Mutating an antibody Fv against a CBS domain-containing protein from Microbulbifer

The starting design is an antibody Fv, a VH paired with a VL, placed against a CBS domain-containing protein from Microbulbifer (the sequence may be one domain of it). Everything below, structures and outcomes alike, is computed by a prediction model, and none of it has been tested at the bench. Numbering runs sequentially along each chain.

Target: MKNLNVLQLHEFDKLVFPDEFSELSLDSPALSFMSDFKSHHPALLTRSVSALDAAQVMQAGHLSALLVLDREGVFTGLLTADDISYQRVMQRVAEGVPRQELTVGDLMRARSELKILSYQQVEKSSIRDVLEAMRRQGQRDCLVVDLHNHHVRGLICASEVGKRLHADIQINAVPTFADIQRAVSPAH

Starting design: VH: QVQLQESGGGLVNLGGSMTLSCVASGFDELFDILSWVRQTPEKTLELVAAIFLGLNLTYYPDTLKGRVTISRDNAKKTLYLQMSSLNFEDTALYYCARVGLEDDYFDYWGQGTTVTVSS VL: DIELTQSPPSLPVSLGDQVSISCRSSQSYSSYLASYYLHWYLQKPGQSPKLVIYKVSNLASGVPDRFSGSGSGTDFTLKISRVAAEDLGLYFCSQQLFLTYTFGSGTKLEIK

This is the structural model for those sequences.
């Protein structure tokens, strides 16, 4: 049995709130910005779901991204808010997909197009390191993969990083990692 | 295969409460929508409640919100509808229904269970 | 919320007739992603509703090709080229947006 000392509340003892423990900077751990699938179920859909239904799921669930499975339940791609943007939809329509027949599969970034960072490196890195590594990739998000266990462990979204860092993002719809780095770094 | 079997209907007093059950199997808990749809004596169909189990998202029409609850017990493979403050307009045949978000739409409807509100 | 208005509410027919049932949506969903999905159901006496047409014009499995659906925007139509006895019953149009379902008022197809 451990002995606990009972004390009086001091006049300098202050309430704290989650924001005071979650103040983040470029030197903060990269994992603090990751949607960690060990802690939260990833949002999943199949590739055959309509683009309209996927947008409704994202809106109702307050989600910025969905992980996409094929009919066999195998992870096959990623769908984000940018992937269903007006510009991206019109690009796919121009490539010959009828607008009324758009699905998650037509709009998603396929598994082969995704850029990743290893969990082993990310867990030892700051978000500054992630921004620098992803700067030239043109990506708006990055999967974090546990290469030892072969698990997709989490997701880092550039827009969420910018929000958490209070970055001043100009009018772009969904920022890239390069956009965030530019917004939070000194002028060149 | 999808199987839907409703139960728990019957006679209930005005202002009372009631829970309907639907044993539901053969659906995908991540991608299917389960719902309760009722048919009034005038044959009008009305959505009562819907749930997307993959994200635990629920929907209730404004006229019913606050007195109905949809829920799912995965271990028993049972969908529930809890209703309170019942009024005469709640007299209906209640169906349990399932719709998938993937591929072409398909609907599965149970046989229904009747709720009759009396004074 | 979307309201669906069906007409006519009752449609007396002779077997072999060609018929049309109309469904009007109170608004067109203005999204660059897609139009609303409109479906048609048939409920035979003593049975639960069964899907006949999904996404405006696609026949559900096992539905004969004498059924057809058409429409866009706010105006949709179900047609039966030669009414058979098994086609009699109560027809509903329906629109779905994720968890939200709206049903039309119904059209009873019956023998004169």
């Amino acid at each position: 049995m451990k002995n606990l000392n009972v004390l009086q509340l001091h006049e300098f003892d202050k309430l704290v709130f989650p924001d005071e423990f979650s103040e983040l900077s470029l030197d903060s751990p990269a994992l603090s910005f990751m949607s960690d699938f060990k802690s939260h179920h990833p949002a999943l859909l199949t590739r055959s779901v309509s683009a309209l239904d996927a947008a409704q799921v994202m809106q109702a669930g307050h989600l910025s991204a969905l992980l996409v499975l094929d009919r066999e339940g195998v992870f096959t791609g990623l769908l984000t808010a940018d992937d269903i943007s007006y510009q991206r939809v019109m690009q796919r329509v121009a490539e010959g997909v009828p607008r009324q027949e758009l699905t998650v599969g037509d709009l998603m970034r396929a598994r082969s197009e995704l850029k990743i960072l290893s969990y082993q490196q990310v867990e030892k890195s700051s978000i500054r390191d992630v921004l620098e590594a992803m700067r030239r990739q043109g990506q708006r998000d990055c999967l974090v993969v546990d290469l030892h266990n072969h698990h997709v462990r989490g997701l880092i979204c550039a827009s969420e990083v910018g929000k958490r860092l209070h970055a001043d993002i100009q009018i772009n719809a969904v920022p890239t990692f390069a956009d965030i780095q530019r917004a939070v770094s000194p002028a060149h | 295969q999808v199987q839907l079997q409703e139960s728990g209907g019957g006679l209930v007093n005005l202002g009372g409460s009631m829970t309907l059950s639907c044993v539901a199997s053969g659906f995908d808990e991540l991608f299917d929508i389960l719902s309760w749809v009722r048919q009034t004596p005038e044959k009008t169909l009305e959505l009562v409640a819907a749930i997307f189990l993959g994200l635990n998202l629920t929907y209730y029409p404004d006229t019913l919100k606050g007195r109905v609850t949809i829920s799912r017990d995965n271990a028993k493979k049972t969908l529930y509808l809890q209703m309170s403050s019942l009024n005469f307009e709640d007299t209906a045949l209640y169906y349990c229904a399932r719709v998938g978000l993937e591929d072409d739409y398909f609907d599965y409807w149970g046989q229904g269970t009747t709720v009759t509100v009396s004074s | 919320d979307i309201e669906l208005t069906q007409s006519p509410p009752s449609l007396p027919v002779s077997l072999g007739d060609q018929v049309s049932i109309s469904c009007r949506s109170s608004q067109s969903y203005s999204s660059y992603l897609a139009s609303y999905y409109l479906h048609w159901y048939l409920q035979k006496p003593g049975q639960s509703p069964k899907l006949v047409i999904y996404k405006v014009s696609n026949l559900a499995s096992g539905v004969p090709d004498r059924f057809s659906g058409s429409g866009s925007g706010t105006d949709f139509t179900l047609k039966i080229s030669r009414v058979a006895a098994e086609d009699l019953g109560l027809y509903f149009c329906s629109q779905q947006l994720f968890l939200t379902y709206t049903f039309g008022s119904g059209t009873k197809l019956e023998i004169k």

In the starting model, VH Phe31 (CDR-H1) sits against the target's Leu44, Leu45 and Thr46. In CDR-H2, Phe52 meets Val57, Leu55 meets Ala43 and Leu57 covers Ala60 and Gly61. In CDR-H3, Leu101 touches Val49 and Asp53, and Glu102 touches Thr46. On the VL side, CDR-L1 lays Tyr29, Leu33 and Ala34 on Leu52, Tyr32 hydrogen-bonds to the backbone of Ile84, and Tyr37 hydrogen-bonds to Ser50. Leu97 and Phe98 (CDR-L3) rest on the helix around Gln56. Each round changed the current lead, which at first was this design.

The first round combined VH D104E (CDR-H3) + VL Y37K (CDR-L1). The pair is likely beneficial for binding the target, relative to the current lead, and was carried forward. Residue 104 had no lasting contact as either acid. VL Tyr37's hydrogen bond to Ser50 gave way to a salt bridge between Lys37 and the target's Asp53, and VL Tyr32 added a bond to the backbone of Tyr86. A positive charge beside an acid probably helped, though the two mutations weren't separated.

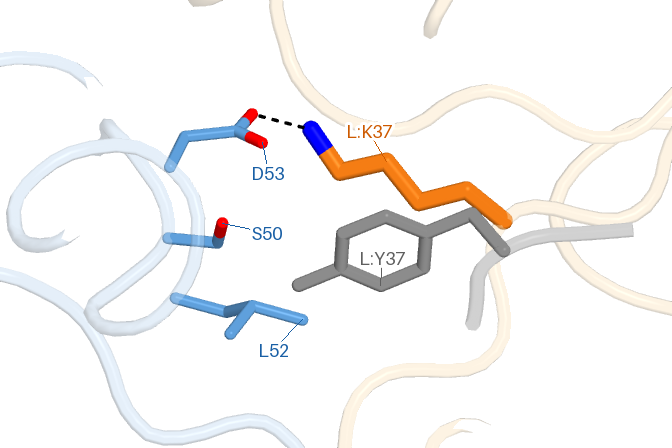
VL Y37K with the target's Ser50, Leu52 and Asp53; the old side chain is gray, the new one orange and the target blue. These views use one predicted model apiece and draw its polar contacts as dashes; a bond that most other predictions lack is treated as absent in the text.

Next came VL Q96R, in CDR-L3. The binder with this mutation should bind the target more avidly than the current lead, so it was kept. Gln96 had made no lasting contact, whereas Arg96 formed a salt bridge with the target's Asp53, and VL Lys37 gained one with Glu101. Swapping a neutral side chain for a positive one near these acids is the likely reason.

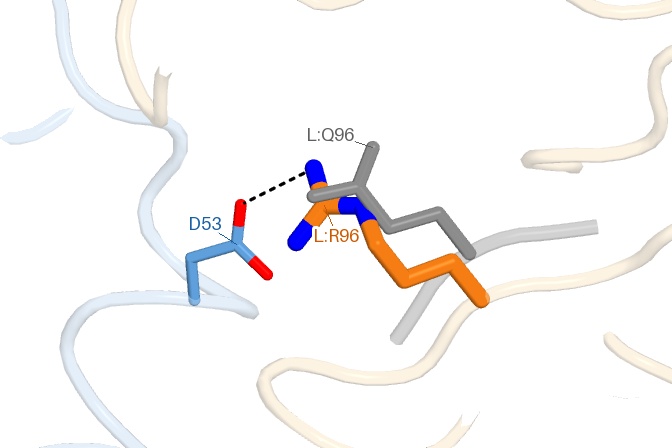
VL Q96R beside the target's Asp53.

Another round paired VH F52V (CDR-H2) + VL L97F (CDR-L3). The model suggests that the pair leaves affinity for the target lower than before, and it was dropped. Val52 lost the contact Phe52 had with Val57, though VH Leu55 picked that residue up. Phe97 still covered Leu52 and Gln56, but VL Lys37 lost both its hydrogen bond to Ser50 and its salt bridge with Asp53. The smaller Val52 may be part of the problem; the pairing leaves that open.

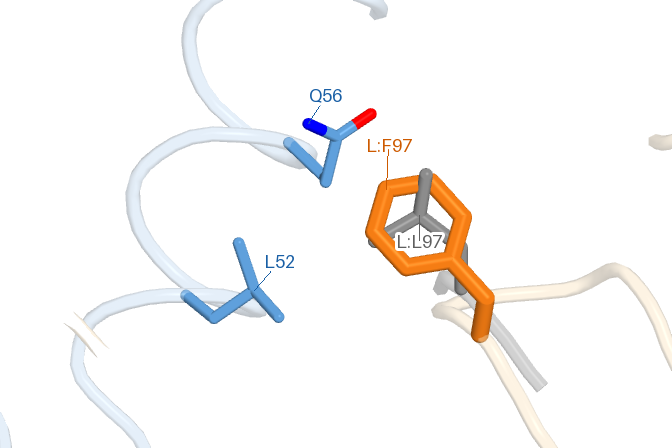
VL L97F with the target's Leu52 and Gln56.

Then VH L55S (CDR-H2) + VH L101V (CDR-H3) were tried together. They are likely strongly detrimental to binding the target, relative to the current lead, which stayed as it was. Ser55 still touched Ala43, and Val101 kept Val49 but lost Asp53. A new salt bridge from VH Asp28 to the target's Arg71 didn't compensate. Both new side chains are smaller, so lost hydrophobic surface is a fair guess, with no way to divide the blame.

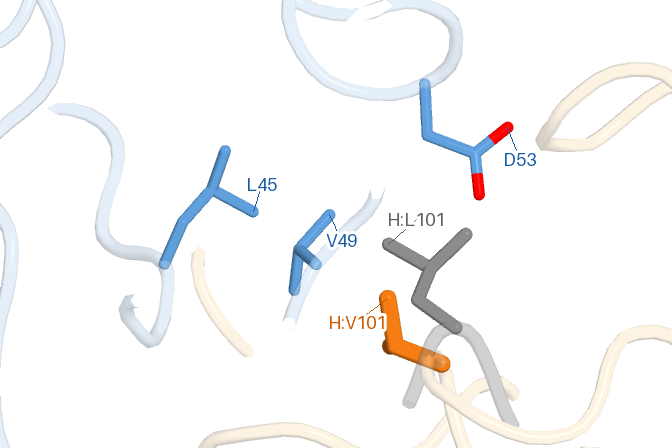
VH L101V with the target's Leu45, Val49 and Asp53.

Position 101 came up again in VH L101I (CDR-H3) + VL L97V (CDR-L3). The binder with both should bind the target more avidly than the current lead, and both were carried forward. Ile101 touched Leu45 and Val49 instead of Val49 and Asp53, while Val97 kept Leu52 and Gln56. VH Phe52 shifted from Val57 to Leu45, and VL Lys37 lost its salt bridge with Glu101. Both sites stayed hydrophobic, but with contacts gained and lost, the cause of the improvement isn't clear.

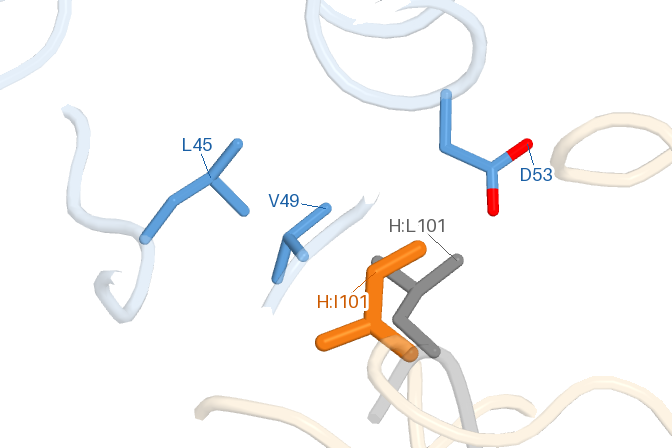
VH L101I with the target's Leu45, Val49 and Asp53.

VL S35F (CDR-L1) + VL V97W (CDR-L3) followed. The model suggests that this pair leaves affinity for the target lower than before, so neither was kept. Ser35 had hydrogen-bonded to the target's Glu101; Phe35 lay on Arg99 and Gln100 instead. Trp97 held the same two residues as Val97, Leu52 and Gln56, but VL Tyr29 came off Leu52. Losing the polar contact with Glu101 may have hurt, though the bulkier Trp97 could equally be involved.

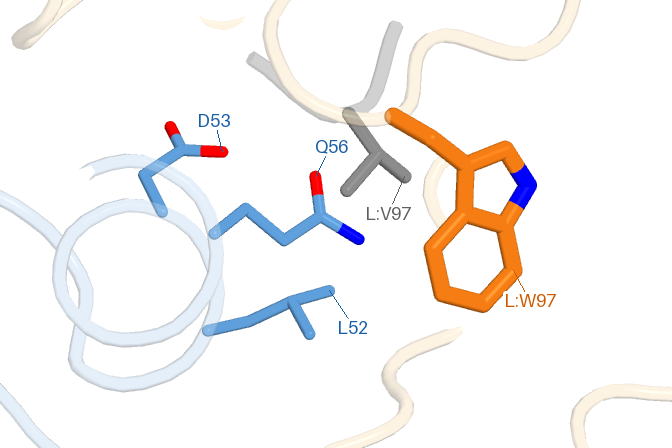
VL V97W with the target's Leu52, Asp53 and Gln56.

VH E102D, in CDR-H3, was a single mutation. It is likely neutral for binding the target, relative to the current lead, and the lead was left unchanged. Glu102 hydrogen-bonded to Thr46 and lay against Ser48 and Val49. Asp102 kept all of that and added a hydrogen bond to Ser48, while VL Tyr32 lost its packing on Ile84. The two side chains carry the same charge, which probably explains the small difference.

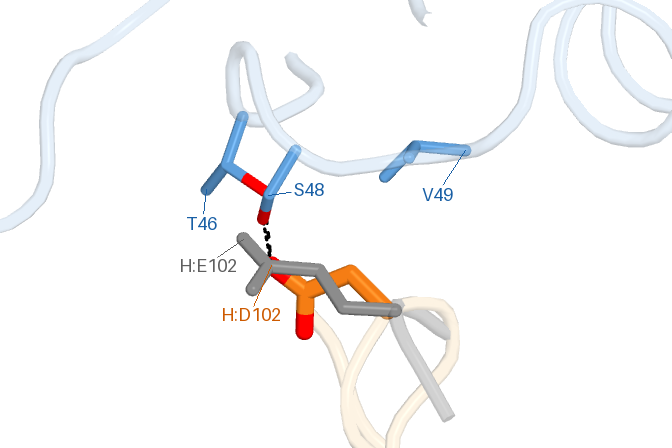
VH E102D with the target's Thr46, Ser48 and Val49.

VL V97H put a histidine in CDR-L3. The binder with it should bind the target less avidly than the current lead, and it was dropped. Val97 had covered Leu52 and Gln56, but His97 only grazed Gln56. Around it, VH Phe52 moved from Leu45 to Val57, and the backbone of VL Phe98 bonded to Gln56 rather than Asp53. A more polar ring is probably a poorer partner for Leu52.

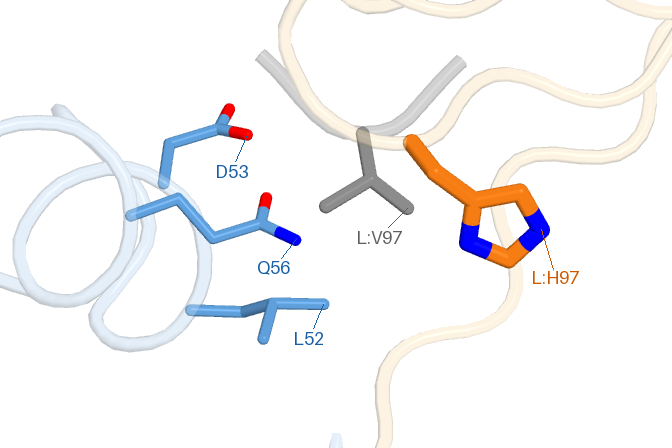
VL V97H with the target's Leu52, Asp53 and Gln56.

VL Y32R (CDR-L1) + VL F98W (CDR-L3) changed two aromatic residues. The model suggests that the pair leaves affinity for the target much lower than before, and the lead stood. Tyr32 had bonded to the backbone of Ile84 and Tyr86 and packed along Ile84 to Val89; Phe98 had covered Gln56 and Val57. The variant couldn't be placed reliably, so its new contacts can't be read, nor the two effects split.

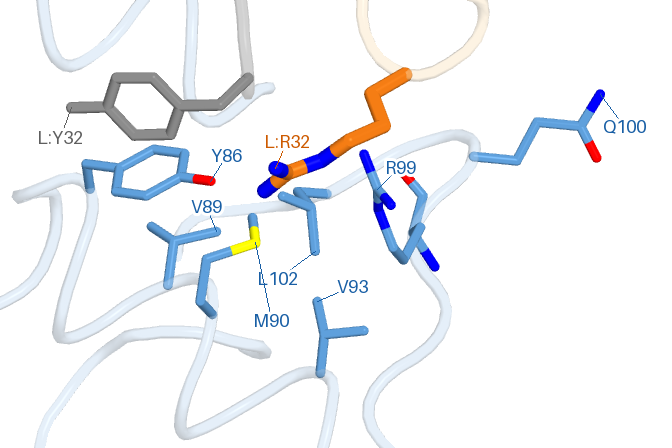
VL Y32R, laid onto the earlier design's pose, near the target's Tyr86, Val89, Met90 and Leu102, among others.

VH E104R (CDR-H3) + VL R96Q (CDR-L3) swapped charges on both chains. The pair is likely strongly detrimental to binding the target, relative to the current lead, and was discarded. Glu104 had sat near Asp53, a like charge, yet Arg104 made only slight contact with Asp53 and Val49. Gln96 gave up Arg96's salt bridge with Asp53. That loss is a plausible cause and agrees with the earlier gain from Q96R, but Arg104 may share in it.

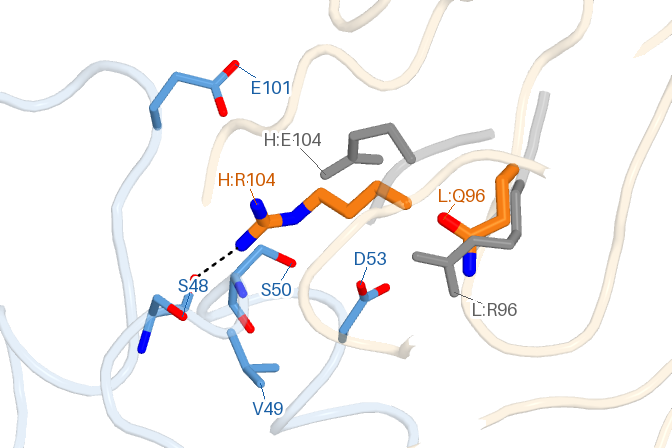
VH E104R + VL R96Q with the target's Ser48, Val49, Ser50, Asp53 and Glu101.

VH F31Y (CDR-H1) + VL Y32L (CDR-L1) came next. The binder with both should bind the target far less avidly than the current lead, which was retained. Tyr31 kept Leu45 and Thr46 but lost Leu44. Leu32 lost every lasting contact Tyr32 had made, including its bonds to the backbone of Ile84 and Tyr86. Leucine can't form such side-chain hydrogen bonds, a likely contributor, though Tyr31 can't be cleared.

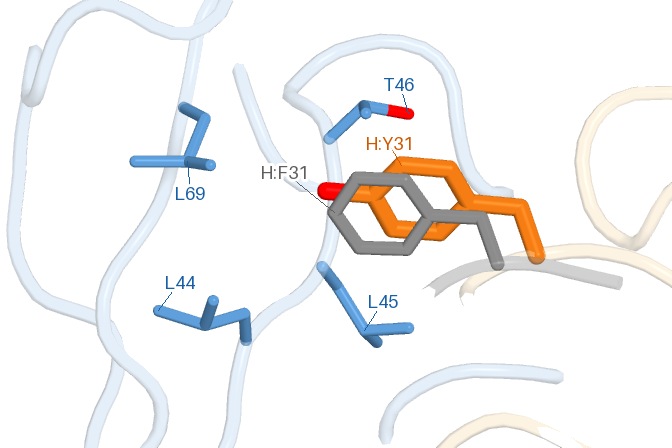
VH F31Y with the target's Leu44, Leu45, Thr46 and Leu69.

VH L55R was made alone in CDR-H2. The model suggests that it leaves affinity for the target much lower than before, so it went no further. Leu55 had rested on the target's Ala43. With Arg55 no dependable placement emerged, so there are no new contacts to interpret. A long, charged side chain probably suits a spot beside a small nonpolar residue poorly.

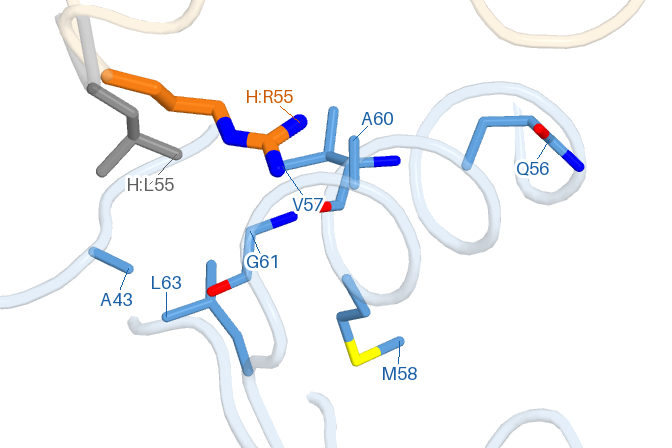
VH L55R, laid onto the earlier design's pose, near the target's Ala43, Val57, Ala60 and Leu63, among others.

VH E102K + VH E104N altered two acids in CDR-H3. Together they are likely strongly detrimental to binding the target, relative to the current lead, which remained in place. Glu102 had bonded to Thr46 and touched Ser48 and Val49, while Glu104 only sat near Asp53. The variant's placement was unreliable, so the contacts offer no explanation, and the two changes can't be told apart.

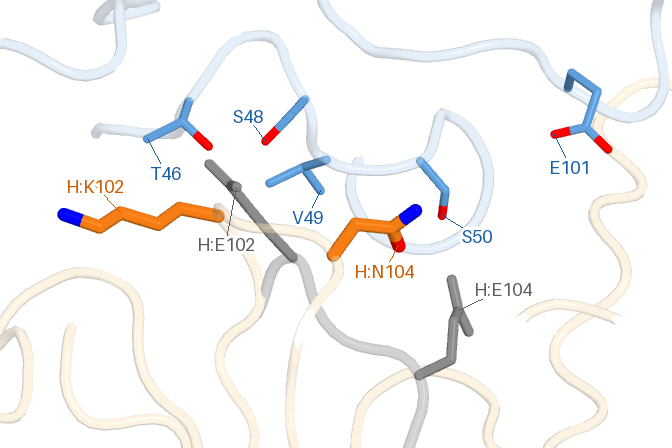
VH E102K + VH E104N with the target's Thr46, Ser48, Val49, Ser50 and Glu101.

VH F31V tested CDR-H1 by itself. The binder with it should bind the target far less avidly than the current lead, and it was rejected. Phe31 had covered Leu44, Leu45 and Thr46; Val31 held only Thr46. VH Leu30 reached Leu44, but that didn't make up the difference. The smaller side chain, without an aromatic ring, probably leaves too much of this patch uncovered.

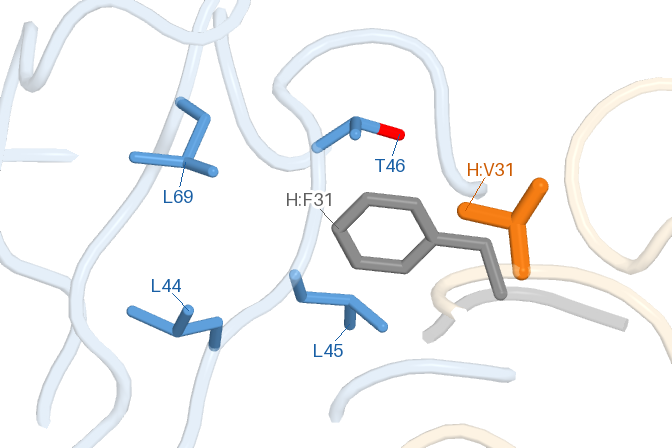
VH F31V with the target's Leu44, Leu45, Thr46 and Leu69.

VH F52L (CDR-H2) + VL F98L (CDR-L3) replaced two phenylalanines with leucine. The model suggests that the pair leaves affinity for the target much lower than before, and the lead was unchanged. Leu98 kept Phe98's contacts with Gln56 and Val57 and the backbone bond to Asp53. Leu52 lost Leu45 and only brushed Val57. VH Leu57 also came off Gly61. The loss of the ring at 52 looks the likelier culprit, but that isn't proven.

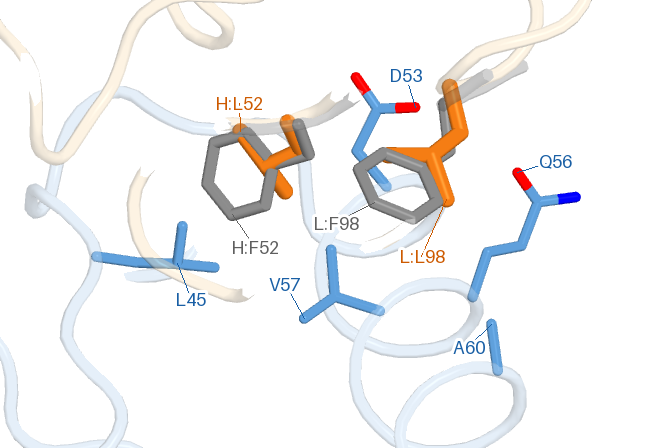
VH F52L + VL F98L with the target's Leu45, Asp53, Gln56, Val57 and Ala60.

The last round was VH L55V (CDR-H2) + VL Y32G (CDR-L1). The pair is likely strongly detrimental to binding the target, relative to the current lead, and wasn't adopted. Leu55 had touched Ala43, and Tyr32 had made its bonds and packing around Ile84 to Val89. The variant had no trustworthy placement, but glycine has no side chain to replace any of Tyr32's contacts, which probably matters.

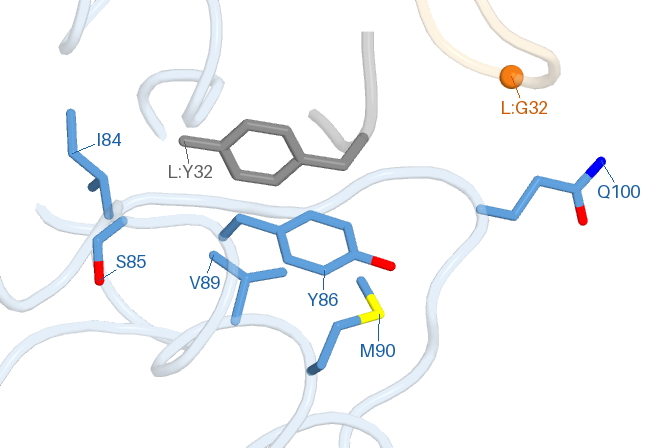
VL Y32G, laid onto the earlier design's pose, near the target's Ile84, Ser85, Tyr86 and Val89, among others.

The overall best is therefore the lead from the L101I + L97V round, carrying VH L101I + D104E and VL Y37K + Q96R + L97V. It is predicted to bind far better than the starting design.

Final design: VH: QVQLQESGGGLVNLGGSMTLSCVASGFDELFDILSWVRQTPEKTLELVAAIFLGLNLTYYPDTLKGRVTISRDNAKKTLYLQMSSLNFEDTALYYCARVGIEDEYFDYWGQGTTVTVSS VL: DIELTQSPPSLPVSLGDQVSISCRSSQSYSSYLASYKLHWYLQKPGQSPKLVIYKVSNLASGVPDRFSGSGSGTDFTLKISRVAAEDLGLYFCSQRVFLTYTFGSGTKLEIK

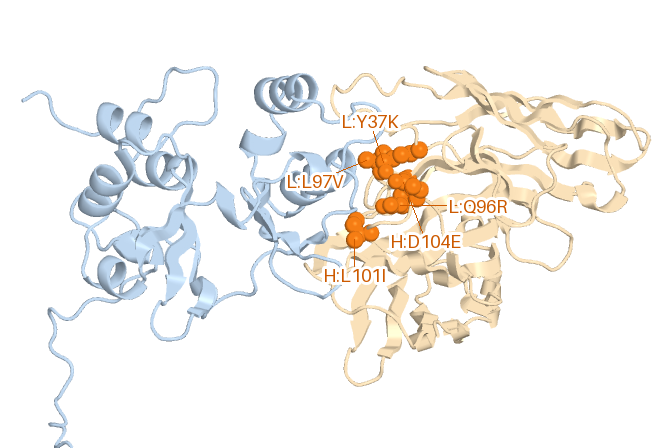
The whole final complex, with the target pale blue, the binder pale orange and the side chains that differ from the start as orange spheres.

So what does this target want from a binder? The predictions favor positive charge in the VL facing the target's Asp53. Arg96 has the clearest support, since it helped alone; Lys37 arrived with another mutation. VH position 31 needs a large aromatic for Leu44, Leu45 and Thr46: valine alone was costly, and tyrosine did badly in a pair. VH Leu55 is best left as leucine, with arginine clearly unfavorable and serine and valine failing only in pairs.

VL Tyr32 appears to matter for its bonds to the Ile84 and Tyr86 backbone, as every replacement fared badly, though always alongside another change. VH Phe52 and VL Phe98 carry the same caveat. VL position 97 favors a modest hydrophobic such as valine; histidine hurt alone, and phenylalanine and tryptophan sat in losing pairs. At VH 101, isoleucine was in a winning pair and valine in a losing one. VH 102 accepts either acid, while lysine there is a risk. Above all, avoid trimming the hydrophobic contacts or giving up the positive charge near Asp53.